The target is a DUF4375 domain-containing protein from Planctomycetia. Its site is a mostly helical surface, with aromatic and aliphatic side chains, several glycines and a few charged residues.

Target sequence: MAYWDGSPAGNDYAFVHVGVYVSRIQQQMFEDIENVIEKSYPEQSVIASLQCIRLLASEFSQGVSGSFRKKQFQQAKDKFYEWYEKVHTKIPSKYREDVLKSAEVEFERFEQDVLKINKGE

The starting design is a 68-residue minibinder: GADLRRNKRLVRKKLKSLPELLREEYVNGLVALAFRVAEQNGIDSDKFSDDEKDEVEELVKQIVKEHN

Structure prediction before any mutation:
Amino acid sequence: MAYWDGSPAGNDYAFVHVGVYVSRIQQQMFEDIENVIEKSYPEQSVIASLQCIRLLASEFSQGVSGSFRKKQFQQAKDKFYEWYEKVHTKIPSKYREDVLKSAEVEFERFEQDVLKINKGE
Amino acid sequence: GADLRRNKRLVRKKLKSLPELLREEYVNGLVALAFRVAEQNGIDSDKFSDDEKDEVEELVKQIVKEHN
């Protein structure tokens, strides 16, 4: 067991547990998006879940949990668009564009802040 | 490369010092810790390829399996 500072996750035990929290958010996110796609339900939790993962990674100065990498992010992004394509006409028209716009803002922020992908290449 | 081999050695040492955390339900947290260990030792694991990161993840899984 080792500490590296006195912050809430400045030790091995706490840091491992934060990583487990990220993993559980990831698992629930993928289960929920599959469910709402299957049922053609016009609400989803993917974007909120990605935001939670990003905020945890930023607060604890880690990129992402070891298993949530570029591939998993791309899968979440693909599933969001699959959902949107299937159900967007069921989203109230006054929110429909904002649902898409806010998703794309979160994708960009996640790529920049967590995956360290720069647009300028 | 040399950074990957060094990170894997450091990960083995770190995880063997934490027997109470070598549980299957903690694997993803231990993988996060493995990359933190690289960072703490001046290894930029963000530059690891996906295959190299997979090697680190597989090492963690192996250590947990061997412990249990």

Helix 2 of the binder lies across target F15, V16 and V20, and the loop before it covers target M1 and Y13. K14 in helix 1 pairs with target D12, while D54 and E57 in helix 3 pair with target R69. All structures and effects of mutation described here come from computation, with none measured by experiment.

The first mutant is L21F/D54N. In the binder, loop residue L21 rests against target Y13 and V16, and D54 forms a salt bridge with target R69. The pair is predicted to weaken binding. F21 keeps target Y13 but exchanges V16 for M1 and H17, and N54 holds R69 by a hydrogen bond. Binder Y26 also loses its hydrogen bond to target H17. The larger ring may disturb its neighbours, though the lost charge could matter as much.

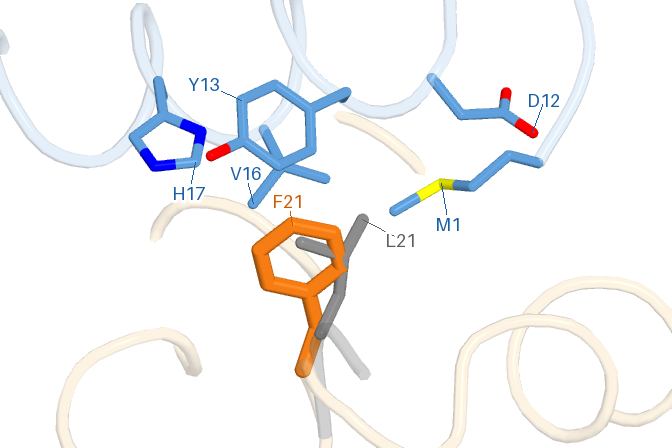
L21F near target M1, Y13, V16 and H17, with the old side chain in gray, the new one in orange and target residues in blue. Throughout, dashed lines are the polar contacts of just the one model drawn; the description keeps to bonds found in a majority of the models.

K14H/E25L replaces the lysine paired with target D12 and a helix 2 glutamate that only grazes target V20. Predicted affinity decreases relative to the starting design. H14 hydrogen-bonds to D12, while L25 merely brushes target V20 and R24. A mostly neutral histidine is probably a poorer partner for the carboxylate, and the leucine buries little in return.

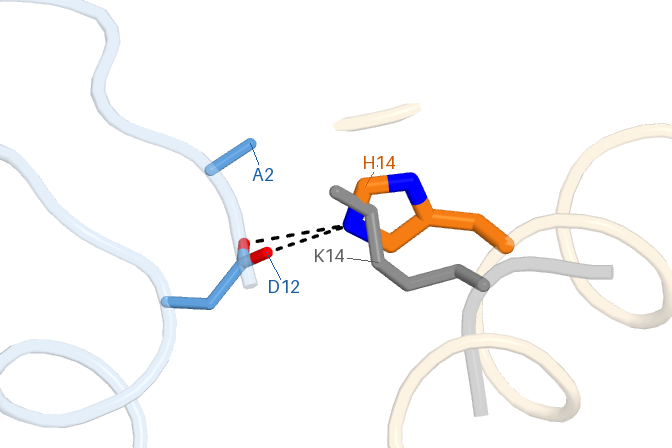
K14H beside target A2 and D12.

In Q40G/D50R, the helix 2 glutamine being replaced leans on target W4, and the helix 3 aspartate just reaches target R69. This mutant comes out behind in the prediction. G40 makes no lasting contact, and R50 puts a positive charge near target R69 and K70. Repulsion, lost packing and the cost of a glycine in a helix could all contribute.

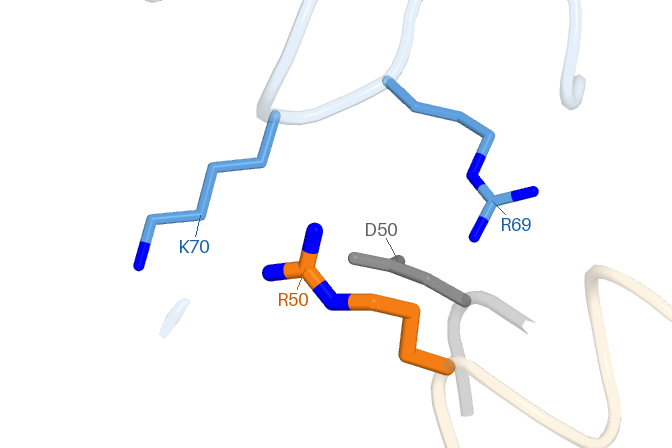
D50R with target R69 and K70.

R36K/D46Y changes a helix 2 arginine lying against target W4 and F15, and a loop aspartate at the fringe of target K116. It is predicted to strengthen binding and becomes the parent sequence, on which subsequent mutations are made. K36 keeps both aromatic partners. Y46 settles against target G63, V64, L115 and K116 and hydrogen-bonds to the backbone of G63, V64 and V114. These new contacts offer a plausible explanation, but the two mutations are not tested separately.

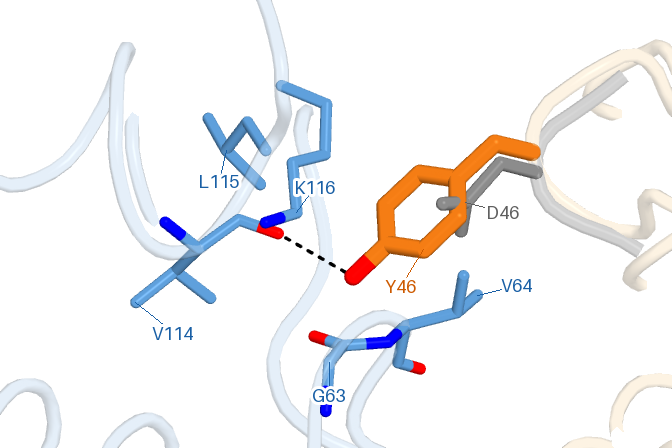
D46Y among target G63, V64, V114, L115 and K116.

G29M puts a long side chain on helix 2, where the glycine lightly touches target V16, G19 and V20. Predicted affinity falls sharply, and the model can no longer place the binder with confidence. The helices probably approach too closely here to admit a methionine.

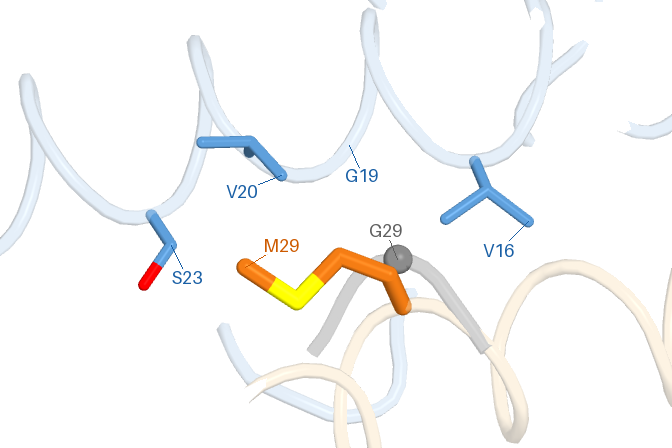
G29M with target V16, G19, V20 and S23.

K36R/E57K restores arginine at the position facing target W4 and F15, and reverses the charge of the helix 3 glutamate paired with target R69. By the model, it is less likely to bind than the parent sequence. R36 has the same partners as the lysine, whereas K57 now sets a positive charge beside R69. Trading a salt bridge for repulsion seems a likely cause, although the arginine may share in the loss.

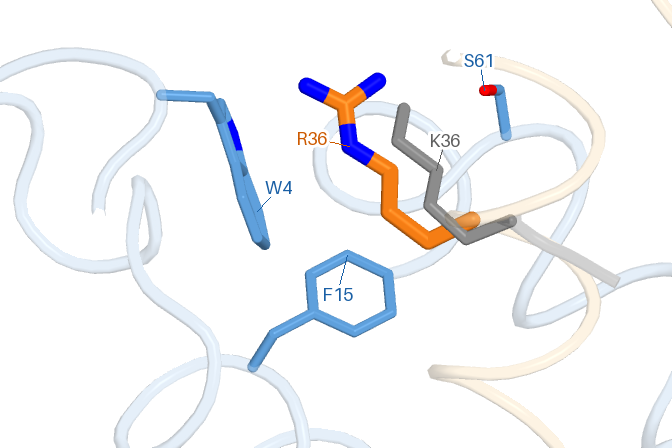
K36R beside target W4, F15 and S61.

L18P/Y46E alters both binder loops: L18 contacts target M1 and D12, and Y46 holds the patch around target V64 and L115. The mutant is inferior by the score. P18 retains only M1, and E46 skims V64 and K116 without the tyrosine's backbone hydrogen bonds. This fits a useful role for the aromatic ring, but both loops lose contact at once.

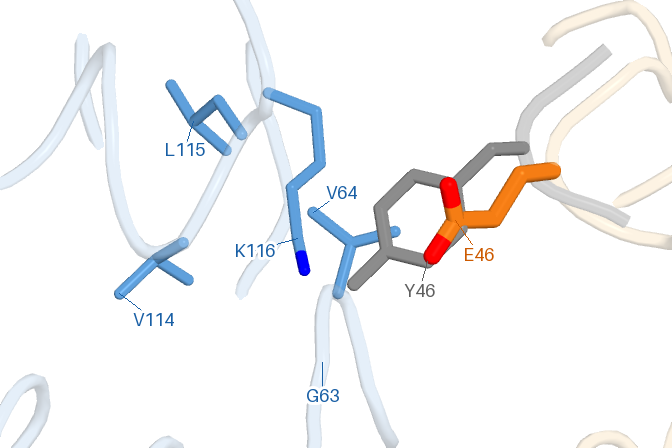
Y46E with target G63, V64, V114, L115 and K116.

N28G removes a helix 2 side chain that sits against target S23. Predicted affinity increases, and the mutation joins R36K/D46Y in the parent sequence. G28 makes only glancing contact with target G19, S23, G66 and S67, while binder Y26 regains packing against target V20. The contacts explain little here, though removing the side chain may let the helix seat more comfortably.

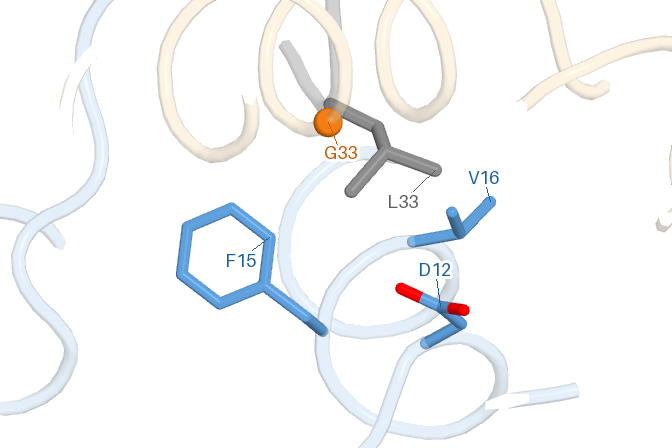
N28G near target G19, S23 and S67.

D50Y replaces the helix 3 aspartate, which at this stage just brushes target K70. The change is predicted to weaken binding. Y50 does lie against K70, so added contact is not enough. An acid probably suits this basic stretch better, which would also fit the earlier result with arginine here.

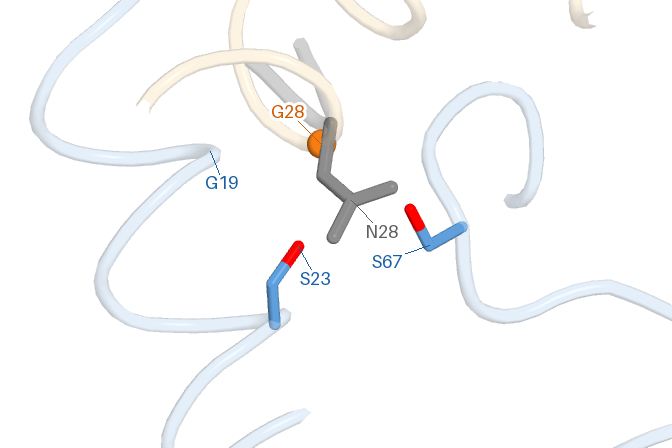
D50Y beside target K70 and K71.

K53W, also on helix 3, replaces a lysine that lies along target R69. The prediction is essentially unchanged, and the parent sequence keeps its lysine. W53 rests on the same arginine, so the larger side chain apparently finds nothing extra to hold.

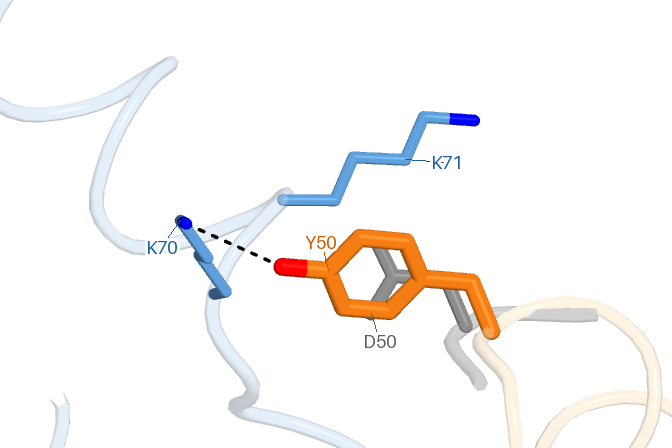
K53W with target V64 and R69.

K14F changes only the helix 1 lysine that forms a salt bridge with target D12. It comes out behind in the prediction. F14 still touches D12 but cannot pair with its charge, and binder L21 and L30 both lose contact with target V16. Together with the histidine mutant, this suggests that a positive charge is preferred here.

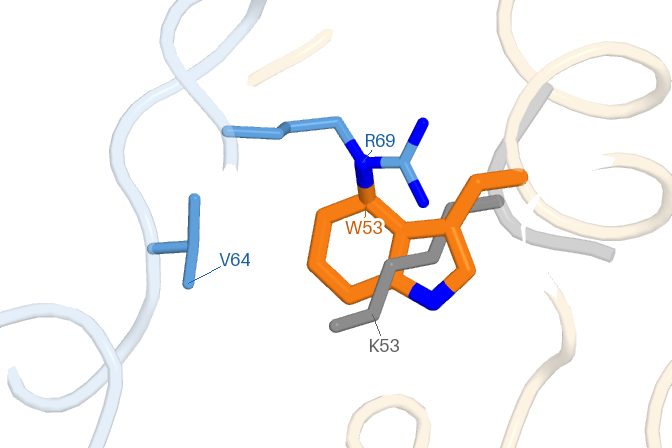
K53W with target V64 and R69, from the preceding mutant.



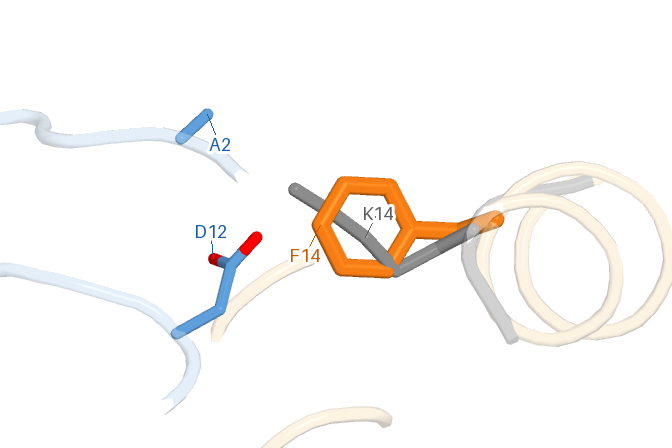
K14F beside target A2 and D12.

N7L/A32F combines a helix 1 position that has no stable contact with the target and a helix 2 alanine that scarcely reaches target F15, Q62 and G66. The pair is superior by the score, and both mutations enter the parent sequence. L7 stays off the interface, but F32 nestles among target F15, V18, G19, V22, F60, G63 and V64. Binder L33, F35 and E39 gain contacts with target W4, G66 and Q62, respectively, while binder V31 lets go of G66. The ring probably fills a hydrophobic pocket that alanine leaves empty, although an indirect effect of L7 cannot be excluded.

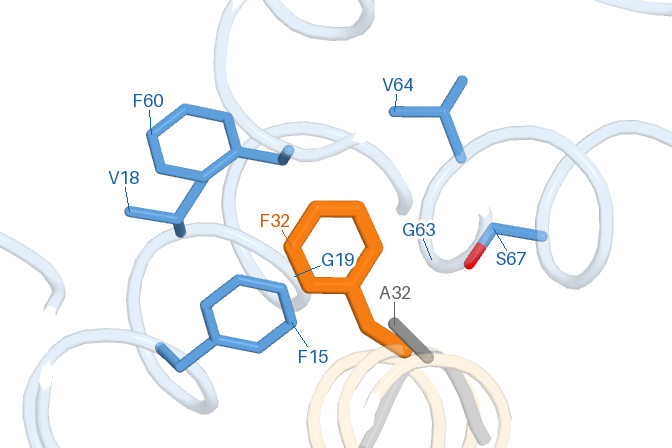
A32F among target F15, V18, G19, F60, G63 and V64.

L33I/K36Y changes two helix 2 residues that both lie against target W4 and F15, with the leucine also reaching V16. Predicted affinity decreases greatly. I33 contacts target D12 and V16 but neither aromatic ring, while Y36 keeps both rings and adds a hydrogen bond to W4. The beta-branched isoleucine may have the wrong shape for this spot, or the tyrosine may crowd it.

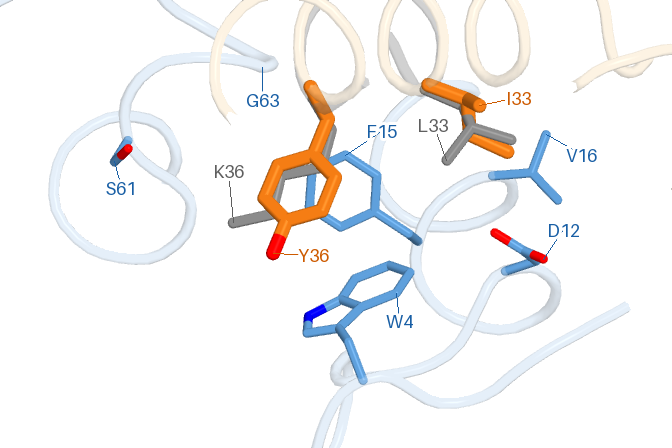
L33I/K36Y with target W4, D12, F15 and V16.

G29A/F32A adds a methyl group where helix 2 passes close to target V16, G19 and V20, and removes the ring from the pocket lined by target F15 and F60. By the model, this mutant is less likely to bind. A29 now packs against its three neighbours, but A32 makes only faint contacts, and binder L33 and E39 lose target W4 and Q62. Emptying the pocket is a likely cost. Alanine at 29 appears to fit where methionine does not, though its own effect is unresolved.

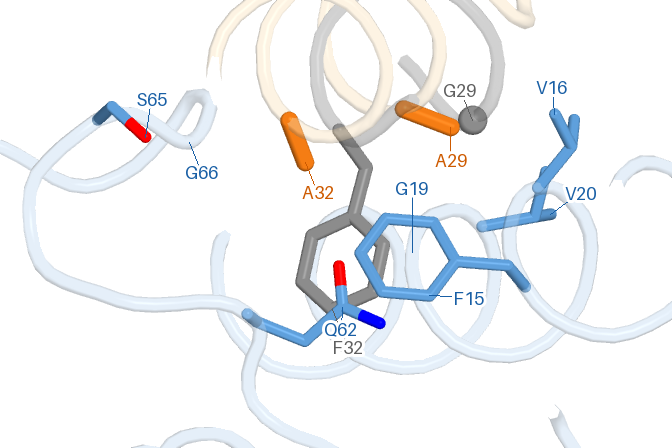
G29A/F32A near target F15, V16, G19, V20, Q62 and G66.

L21P/E39W replaces the loop leucine, now covering target M1, Y13 and V16, and a helix 2 glutamate resting on target Q62. It is predicted to weaken binding severely. W39 keeps Q62 and hydrogen-bonds to target S65, but P21 has no persistent contact. Binder Y26 also loses target V16 and H17, and binder L33 loses target W4. Proline may reshape the loop and unsettle the start of helix 2, though the tryptophan could contribute too.

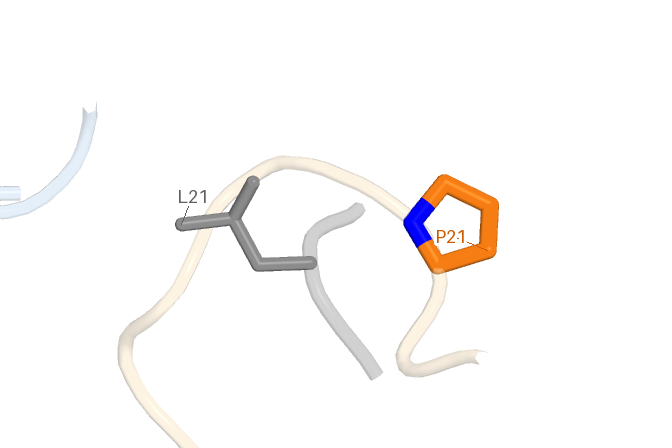
L21P, with the old binder laid onto the new pose and no target residue close enough to be drawn.

The best design is therefore N7L/N28G/A32F/R36K/D46Y, which comes out far ahead of the starting design in the prediction.

Final sequence: GADLRRLKRLVRKKLKSLPELLREEYVGGLVFLAFKVAEQNGIDSYKFSDDEKDEVEELVKQIVKEHN

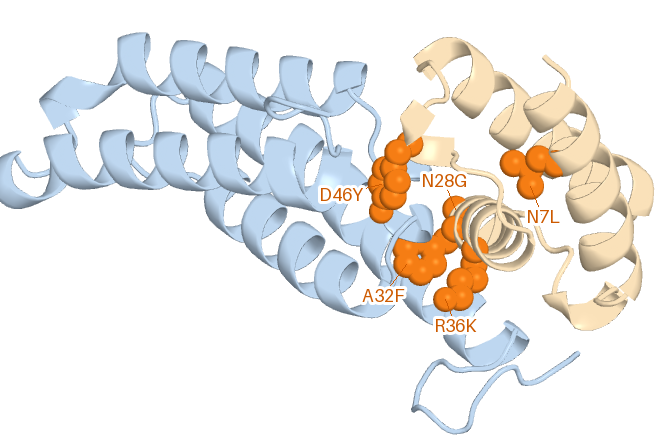
The whole final complex, with the target in pale blue, the binder in pale orange and side chains that differ from the start as orange spheres.

Against this target, the predictions favor a close-fitting helix with a hydrophobic face. On the binder, that means phenylalanine at 32 for the pocket around target F15 and F60, with leucine at 33 and lysine at 36 over target W4 and F15. Glycine is favored at 28, and a very small residue at 29. Leucines at 18 and 21 and tyrosine at 26 cover the target from M1 to H17, while tyrosine at 46 supplies packing and backbone hydrogen bonds, in the final model to target S61 and Q62.

Around this core, the predictions favor complementary charges: lysine at binder position 14 for target D12, and acids at 50, 54 and 57 for the basic run of target R69, K70 and K71. They disfavor bulk at 29, loss of the charge at 14 and tyrosine at 50. On the less direct evidence of paired mutations, they also argue against positive charge at 50 or 57, proline at 18 or 21, and replacing the leucine at 33.